A nanobody against a Flavobacterium DUF2007 domain

The target, a DUF2007 domain-containing protein from Flavobacterium, had this sequence: MGLMKVFSGDEILAIALKTKLEEAGIETLMRNNNQSAIVLGTGGSIAVEIFIDESKYGKADPIITDFKMNL

The starting binder, a nanobody, had this sequence: QVQLQESGGGLVQAGGSLRLSCAASGYISSIDAMGWYRQAPGKEREFVAAIFRRGRTYYADSVKGRFTISRDNAKNTVYLQMNSLKPEDTAVYYCAALDIYPGGMRYWGQGTQVTVSS

In silico complex, binder last:
């Protein structure tokens, strides 16, 4: 059973989505995507990723959809 | 564009309290969330707290229970009430605003210094 990426975006959004998923009993893995050290000092371009167990996708999908529609 | 101006930083003894303010101006109707980050010397800037347009709040584990973020919509200002301050809370605190819009924009203030003496 593998992990799947369900979100990539701003850290503030990632924290909010992670909270909603965990409130529903879905464990999350949150990862900073530091693809380039060259972006040091420019800030803001680093995406934060959220992963879940793919077996939980059916439960997670409506939560993620609602989050995107309602902030 | 959005401009952010922080205020309220200073020197405080451990155990004390301080309230930060961040006033937003410009295209403020497009802001979906506002919050605070902090950066201690030699460390990466880290998330502290955020408040969304609909009022939901989120906190870093290290400040949960001690810090409270709030918003005055009439003044387009967010506040960070910091209680039970510890020397490890010493940092430059930055206000951030997020426009989720296609293209997504994050805005930063210039920062305000908070120093907690032991």
């Amino acid at each position: 059973m593998g992990l799947m990426k369900v979100f990539s975006g701003d850290e503030i959004l990632a924290i909010a989505l992670k909270t909603k998923l965990e409130e529903a009993g879905i464990e999350t893995l949150m990862r900073n995507n530091n693809q380039s050290a060259i972006v040091l000092g420019t800030g803001g371009s680093i995406a934060v990723e959220i992963f879940i167990d793919e077996s939980k996708y059916g439960k997670a999908d409506p939560i993620i959809t609602d989050f995107k529609m309602n902030l | 564009q959005v401009q952010l101006q922080e205020s309220g930083g200073g020197l405080v003894q451990a155990g004390g309290s301080l309230r930060l303010s961040c006033a937003a101006s410009g295209y403020i109707s497009s802001i979906d969330a506002m919050g605070w980050y902090r950066q201690a010397p030699g460390k990466e800037r880290e998330f502290v707290a955020a408040i969304f347009r609909r009022g939901r709040t989120y906190y870093a584990d290290s400040v949960k229970g001690r810090f409270t973020i709030s918003r005055d919509n009439a003044k387009n200002t967010v506040y960070l009430q910091m209680n039970s301050l510890k020397p490890e809370d010493t940092a430059v605190y930055y206000c951030a605003a997020l426009d989720i819009y296609p293209g997504g924009m994050r805005y930063w203030g210039q920062g305000t210094q908070v120093t907690v003496s032991s």

The site was a largely helical patch of the target, where nonpolar Ile12, Leu13, Ile15 and Ala16 lay between Asp10 and Glu11 at one end and Thr19, Lys20 and Glu23 at the other. Asn70 and Leu71, at the target's C-terminus, adjoined it. In the binder's framework, Tyr37 hydrogen-bonded to target Glu11 and Phe47 rested on target Ile15, while the CDR2 and CDR3 loops made the other main contacts.

All structures here were modelled, and every effect on binding is a prediction drawn from them. Residues are numbered sequentially along each chain, without an antibody numbering scheme. Each variant was built on the baseline, the best design up to that point.

The first variant changed binder phenylalanine 52 to proline, arginine 56 to phenylalanine, tyrosine 58 to phenylalanine and isoleucine 100 to leucine, and was predicted to be a large regression. It had no reliable pose. In the baseline, Phe52 covered target Ile12, Leu13 and Ala16, Arg56 formed a salt bridge with target Glu23, Tyr58 lay on target Ala16 and Thr19, and Ile100 met target Leu13 and Leu71. Losing the broad ring at 52 and the charge at 56 probably hurt, but the effects could not be separated.

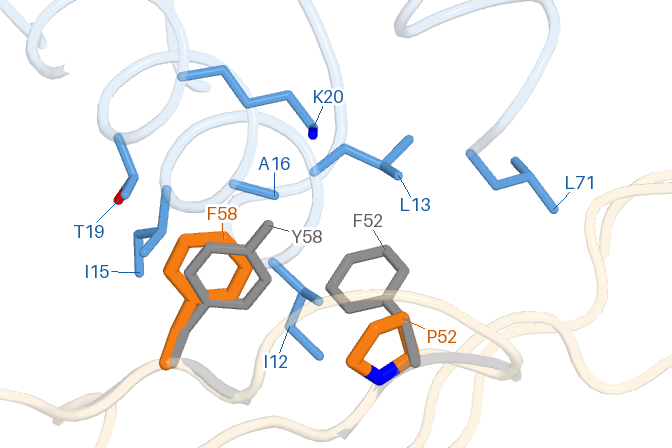
Tyrosine 58 to phenylalanine and phenylalanine 52 to proline, laid onto the baseline pose near target Ile12, Leu13, Ala16 and Thr19, with old side chains gray, new ones orange and target residues blue. Each close-up shows one of several predicted models, with close polar atoms joined by dashes; the text follows the consensus of the predictions, so the two can differ.

For phenylalanine 52 to histidine, arginine 54 to proline, arginine 56 to leucine and leucine 98 to tyrosine, much weaker binding was computed. The complex could not be modelled with confidence. Binder Arg54 had only grazed target Asn70, but Leu98 had packed against target Asp10, Ile12 and Leu13. Polar groups at 52 and 98 may have suited that mostly nonpolar surface poorly, and leucine at 56 could form no salt bridge.

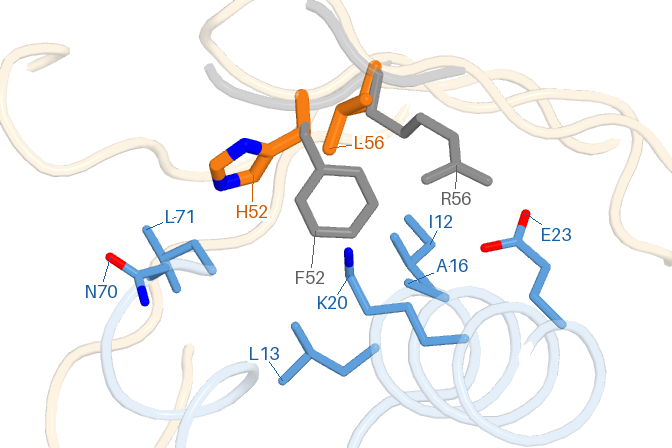
Phenylalanine 52 to histidine and arginine 56 to leucine, overlaid on the baseline pose beside target Leu13, Ala16, Lys20 and Glu23.

Leucine 98 to asparagine, made alone, worsened predicted binding sharply and left no dependable pose. Asparagine is close to leucine in size, but its amide needs hydrogen-bond partners, which the side chains of target Ile12 and Leu13 cannot offer. The position appeared to need hydrocarbon.

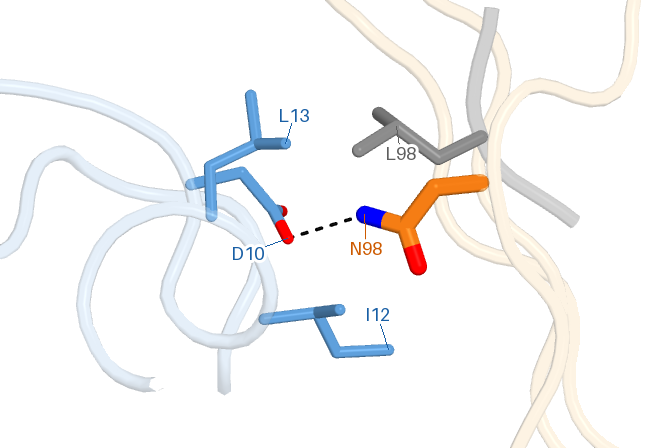
Leucine 98 to asparagine, with target Asp10, Ile12 and Leu13.

Isoleucine 100 to glycine with arginine 106 to asparagine was a predicted regression, again without a trustworthy pose. Glycine removed the side chain that had met target Leu13 and Leu71. Asparagine replaced an arginine that had paired with target Asp10 and leaned on target Ile12. Either loss could have been responsible.

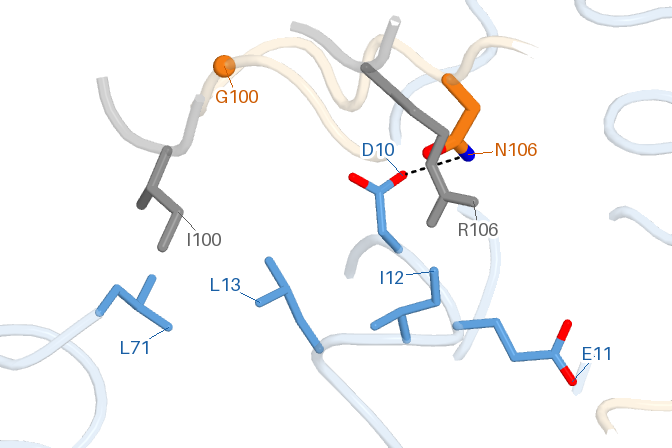
Arginine 106 to asparagine and isoleucine 100 to glycine, with target Asp10, Ile12, Leu13 and Leu71.

Far weaker binding was computed for arginine 56 to isoleucine, tyrosine 58 to arginine, leucine 98 to alanine and arginine 106 to asparagine. No convincing pose emerged. Together these mutations removed the binder's cations from beside target Glu23 and Asp10, shortened the hydrocarbon at 98, and put a charge where a ring had covered target Ala16.

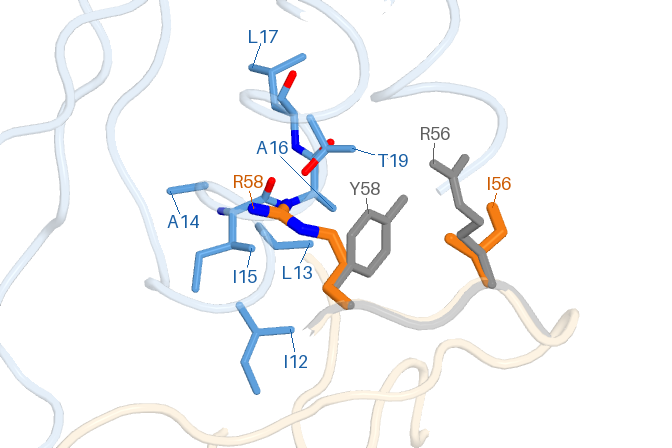
Tyrosine 58 to arginine and arginine 56 to isoleucine, placed on the baseline pose near target Ile15, Ala16 and Thr19.

Arginine 106 to asparagine by itself greatly worsened predicted binding, and the pose was uncertain. A short, neutral amide cannot sustain a salt bridge to target Asp10, which suggested that this charge pair mattered. The contacts did not explain why the setback had been smaller when glycine 100 accompanied it.

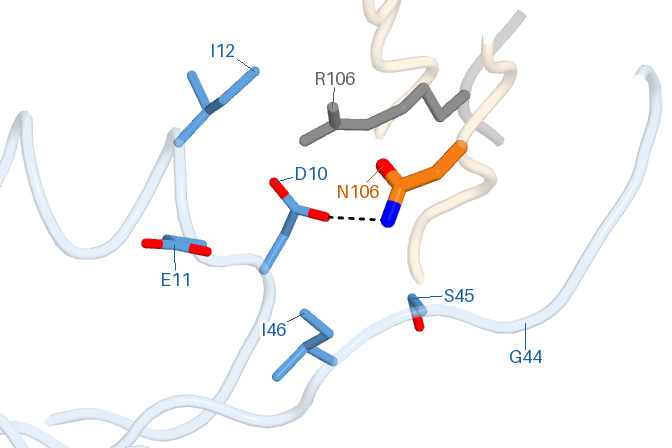
Arginine 106 to asparagine, with target Asp10, Glu11 and Ile12.

Isoleucine 100 to valine was a predicted improvement and became the baseline. Valine kept the packing against target Leu13 and Leu71, and binder Arg54 gained contact with Leu71 as well. Trimming one carbon while keeping a branched, nonpolar side chain may have let the target's terminus settle closer to CDR2.

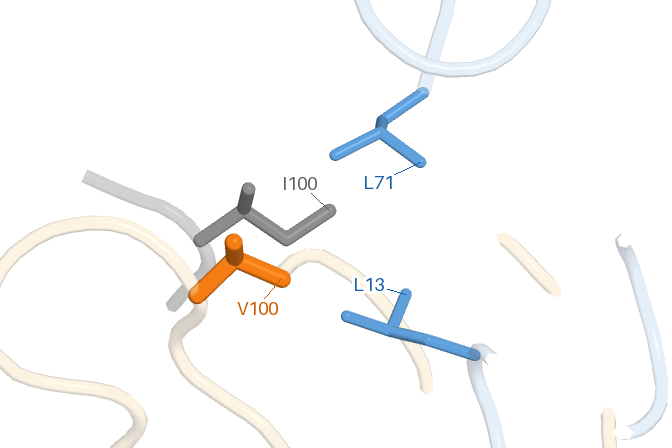
Isoleucine 100 to valine, with target Leu13 and Leu71.

For tyrosine 101 to aspartate, computed binding was essentially unaltered, and the mutation was not kept. The pose shifted, but neither side chain held a steady contact with the target, which probably explained why so large a chemical change mattered so little.

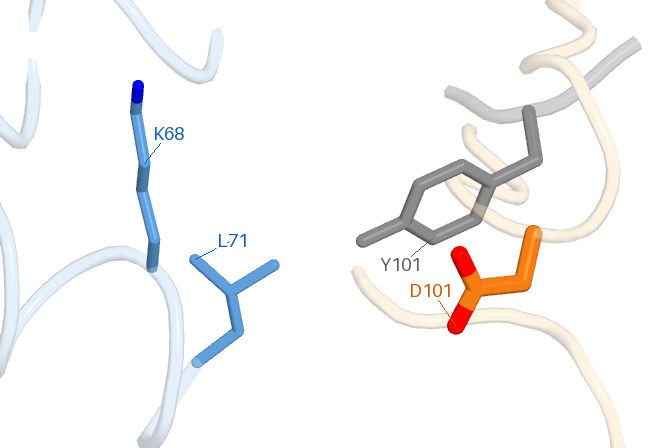
Tyrosine 101 to aspartate, with target Lys68 and Leu71.

Arginine 54 to glutamate with leucine 98 to phenylalanine made predicted binding much worse and yielded no reliable pose. The former reversed the charge of a residue resting on target Leu71. The latter stayed nonpolar, but a rigid ring may have crowded the space by target Ile12 and Leu13. Neither was tested alone.

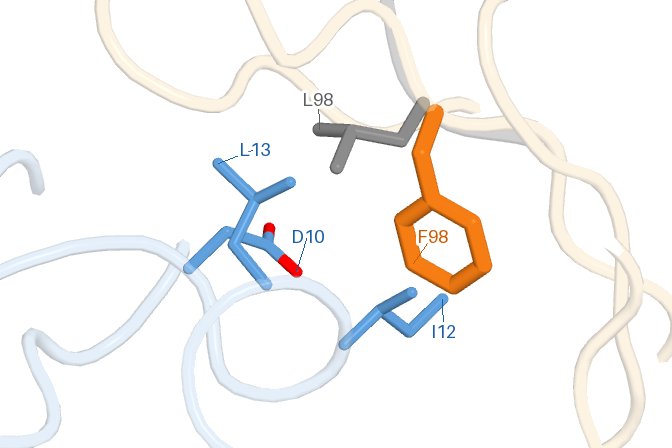
Leucine 98 to phenylalanine, superposed on the baseline pose with target Asp10, Ile12 and Leu13.

Serine 30 to glycine with arginine 106 to lysine gave a predicted improvement, and both were carried forward. Binder position 30, in CDR1, had no steady target contact before or after. Lys106 preserved the salt bridge to target Asp10 and packed against that residue, giving up arginine's contact with target Ile12. The positive charge thus seemed to be what position 106 needed, although the gain could have come from either mutation.

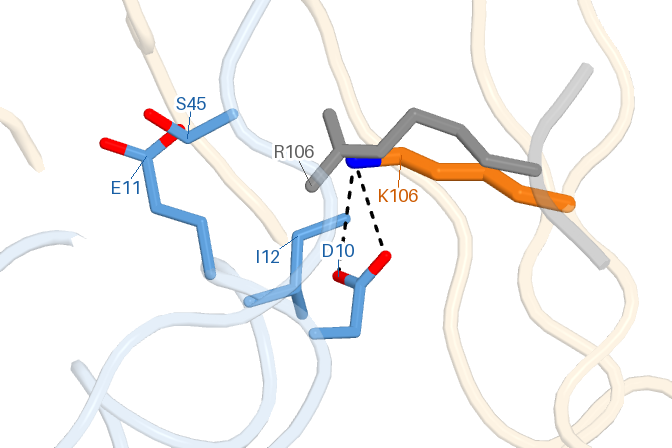
Arginine 106 to lysine, with target Asp10, Glu11 and Ile12.

Much weaker binding was computed for arginine 56 to lysine, tyrosine 58 to tryptophan, leucine 98 to methionine and lysine 106 to arginine. The model found no secure pose, even though every substitution kept its chemical class. Arginine had already served at 106, so suspicion fell mainly on altered shape or reach at 56, 58 and 98.

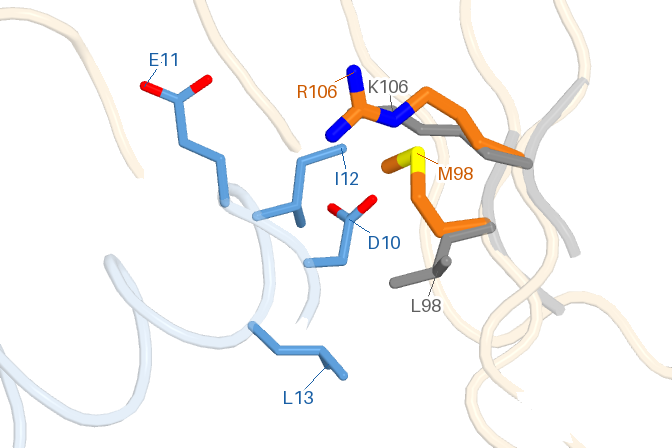
Lysine 106 to arginine and leucine 98 to methionine, laid onto the baseline pose with target Asp10, Ile12 and Leu13.

Aspartate 32 to threonine with glycine 104 to asparagine improved predicted binding and formed the new baseline. Binder Asp32 had made no lasting contact, whereas Thr32 packed against target Leu71. Position 104 stayed clear of the target in both forms. An uncharged, methyl-bearing side chain beside the leucine was the likelier source of the gain, though it was not isolated.

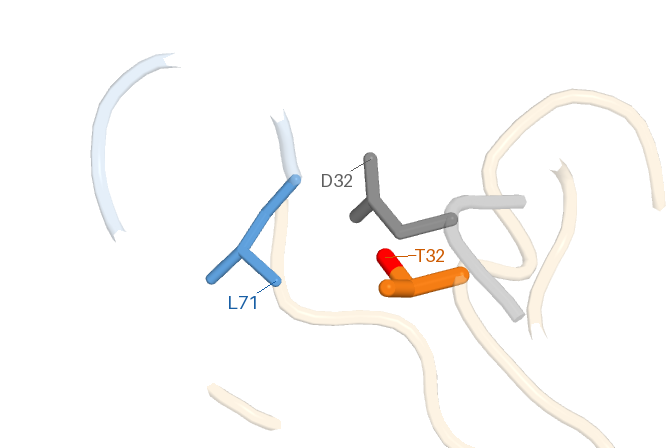
Aspartate 32 to threonine, with target Leu71.

Threonine 32 to valine, methionine 34 to threonine, tyrosine 101 to alanine and asparagine 104 back to glycine were together a predicted improvement, and all were retained. Val32 kept the contact with target Leu71, with a methyl in place of threonine's hydroxyl, plausibly a better match for leucine. The other mutated positions made no steady target contact, and binder Arg54 lost a hydrogen bond to target Asn70, so the contacts gave no clear account of the gain.

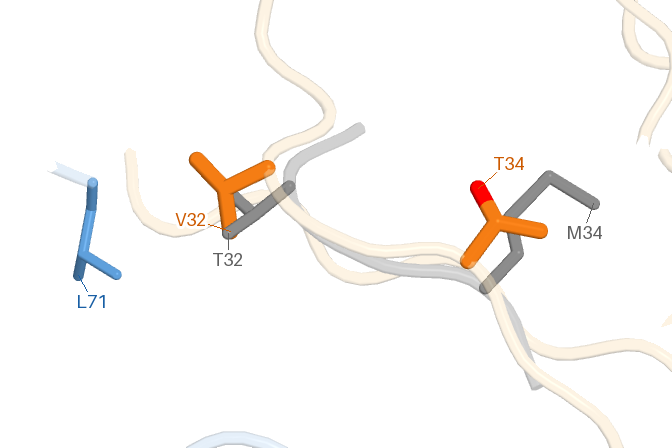
Threonine 32 to valine and methionine 34 to threonine, with target Leu71.

For arginine 53 to glutamine with leucine 98 to methionine, computed binding was far weaker. Binder Arg53 had hydrogen-bonded to the backbone of target Leu71. Gln53 made no stable contact, and binder Phe52 also lost its hold on Leu71. Met98 still met target Asp10 and Leu13, as leucine had. The visible damage therefore lay at the target's terminus, although a cost from methionine could not be excluded.

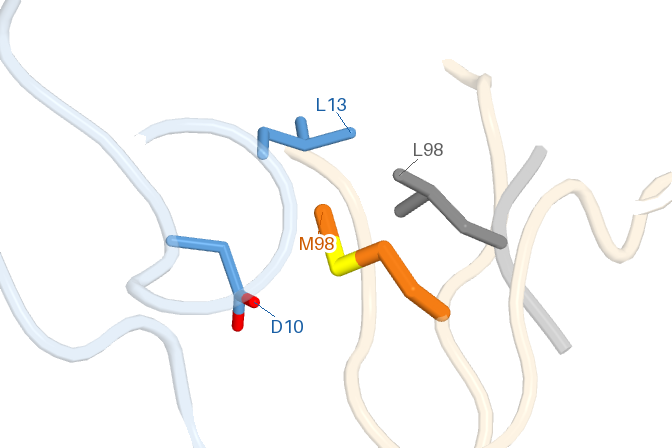
Leucine 98 to methionine, with target Asp10 and Leu13.

Valine 32 to aspartate, arginine 56 to asparagine, tyrosine 58 to leucine and valine 100 to glutamate severely worsened predicted binding. Asp32 left target Leu71, as did binder Phe52 and Arg53. Asn56 lost the salt bridge to target Glu23, and relief from the like charge of target Lys20 evidently did not offset the combined losses. Leu58 kept target Ile15 and Ala16 but no longer reached Thr19. Glu100 put a charge against target Leu13, which valine had by then touched only lightly.

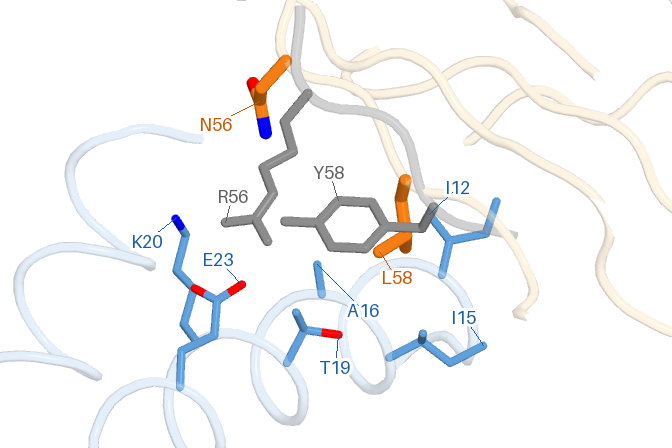
Tyrosine 58 to leucine and arginine 56 to asparagine, with target Ile15, Ala16, Thr19, Lys20 and Glu23.

Valine 32 to leucine with phenylalanine 52 to proline was a large predicted regression. Leu32 only brushed target Leu71, and Pro52 kept none of the ring's contacts with target Ile12, Leu13, Ala16 and Leu71. The pose shifted, and binder Phe47 came away from target Ile12, while binder Arg54 regained a hydrogen bond to target Asn70. Loss of the central ring was the most plausible cause.

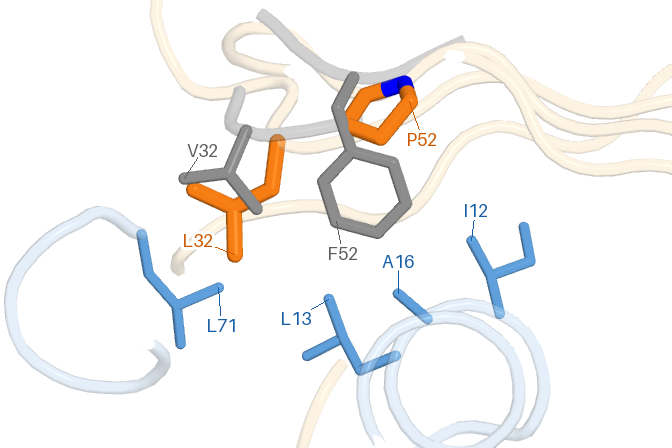
Phenylalanine 52 to proline and valine 32 to leucine, with target Ile12, Leu13, Ala16 and Leu71.

Much weaker binding was computed for alanine 33 to histidine, alanine 50 to leucine, arginine 54 to threonine and tyrosine 58 to phenylalanine. The binder adopted a different pose. Both alanines had just touched target Ile12, whereas His33 packed against target Leu13 and Leu50 grazed it. Thr54 lost arginine's packing and backbone hydrogen bond at target Asn70, and Phe58 moved from target Ile15, Ala16 and Thr19 to Lys20 and Phe67. The added bulk at 33 and 50 may have displaced the helix.

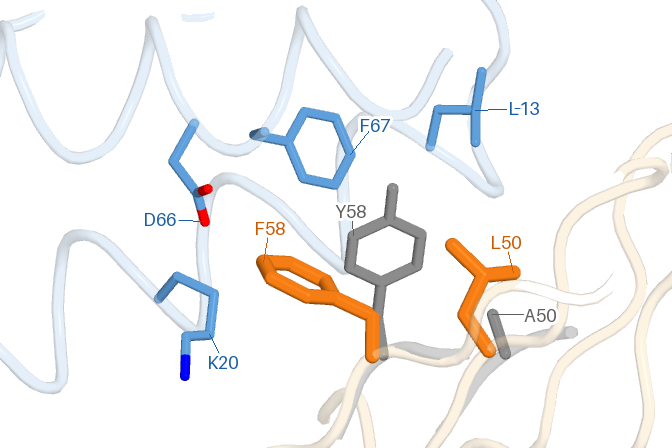
Tyrosine 58 to phenylalanine and alanine 50 to leucine, with the old binder laid onto the new pose near target Leu13, Lys20 and Phe67.

The best design was the baseline reached when valine entered position 32. It differed from the start by Gly30, Val32, Thr34, Val100, Ala101 and Lys106, had a confidently modelled interface, and was predicted to bind far better.

Its sequence was: QVQLQESGGGLVQAGGSLRLSCAASGYISGIVATGWYRQAPGKEREFVAAIFRRGRTYYADSVKGRFTISRDNAKNTVYLQMNSLKPEDTAVYYCAALDVAPGGMKYWGQGTQVTVSS

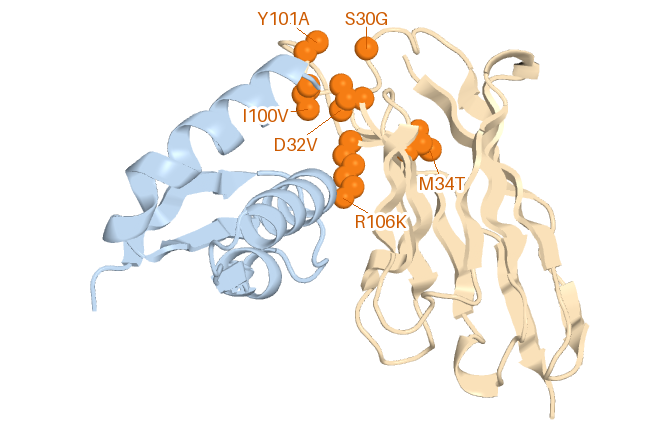
The final complex, with the target pale blue, the binder pale orange and side chains that differ from the start as orange spheres.

For this target, the predictions favored a nonpolar center on the binder, with Phe52 spanning target Ile12, Leu13, Ala16 and Leu71, Leu98 against Leu13, and Tyr58 along Ile15, Ala16 and Thr19. Framework Tyr37 and Phe47 supported it but were never varied. Binder cations bordered this center, with Lys106 at target Asp10, Arg56 at target Glu23, and Arg53 and Arg54 bonding to the backbone of target Leu71 and Asn70. Small branched side chains, valine in the best design, suited binder positions 32 and 100 near target Leu71.

The predictions most directly disfavored a neutral amide at binder position 98 or 106. On the weaker evidence of combined mutations, they also argued against replacing the ring at 52 or the arginines of CDR2, altering Tyr58, placing acids at 32 or 100, and adding bulk at 33 and 50.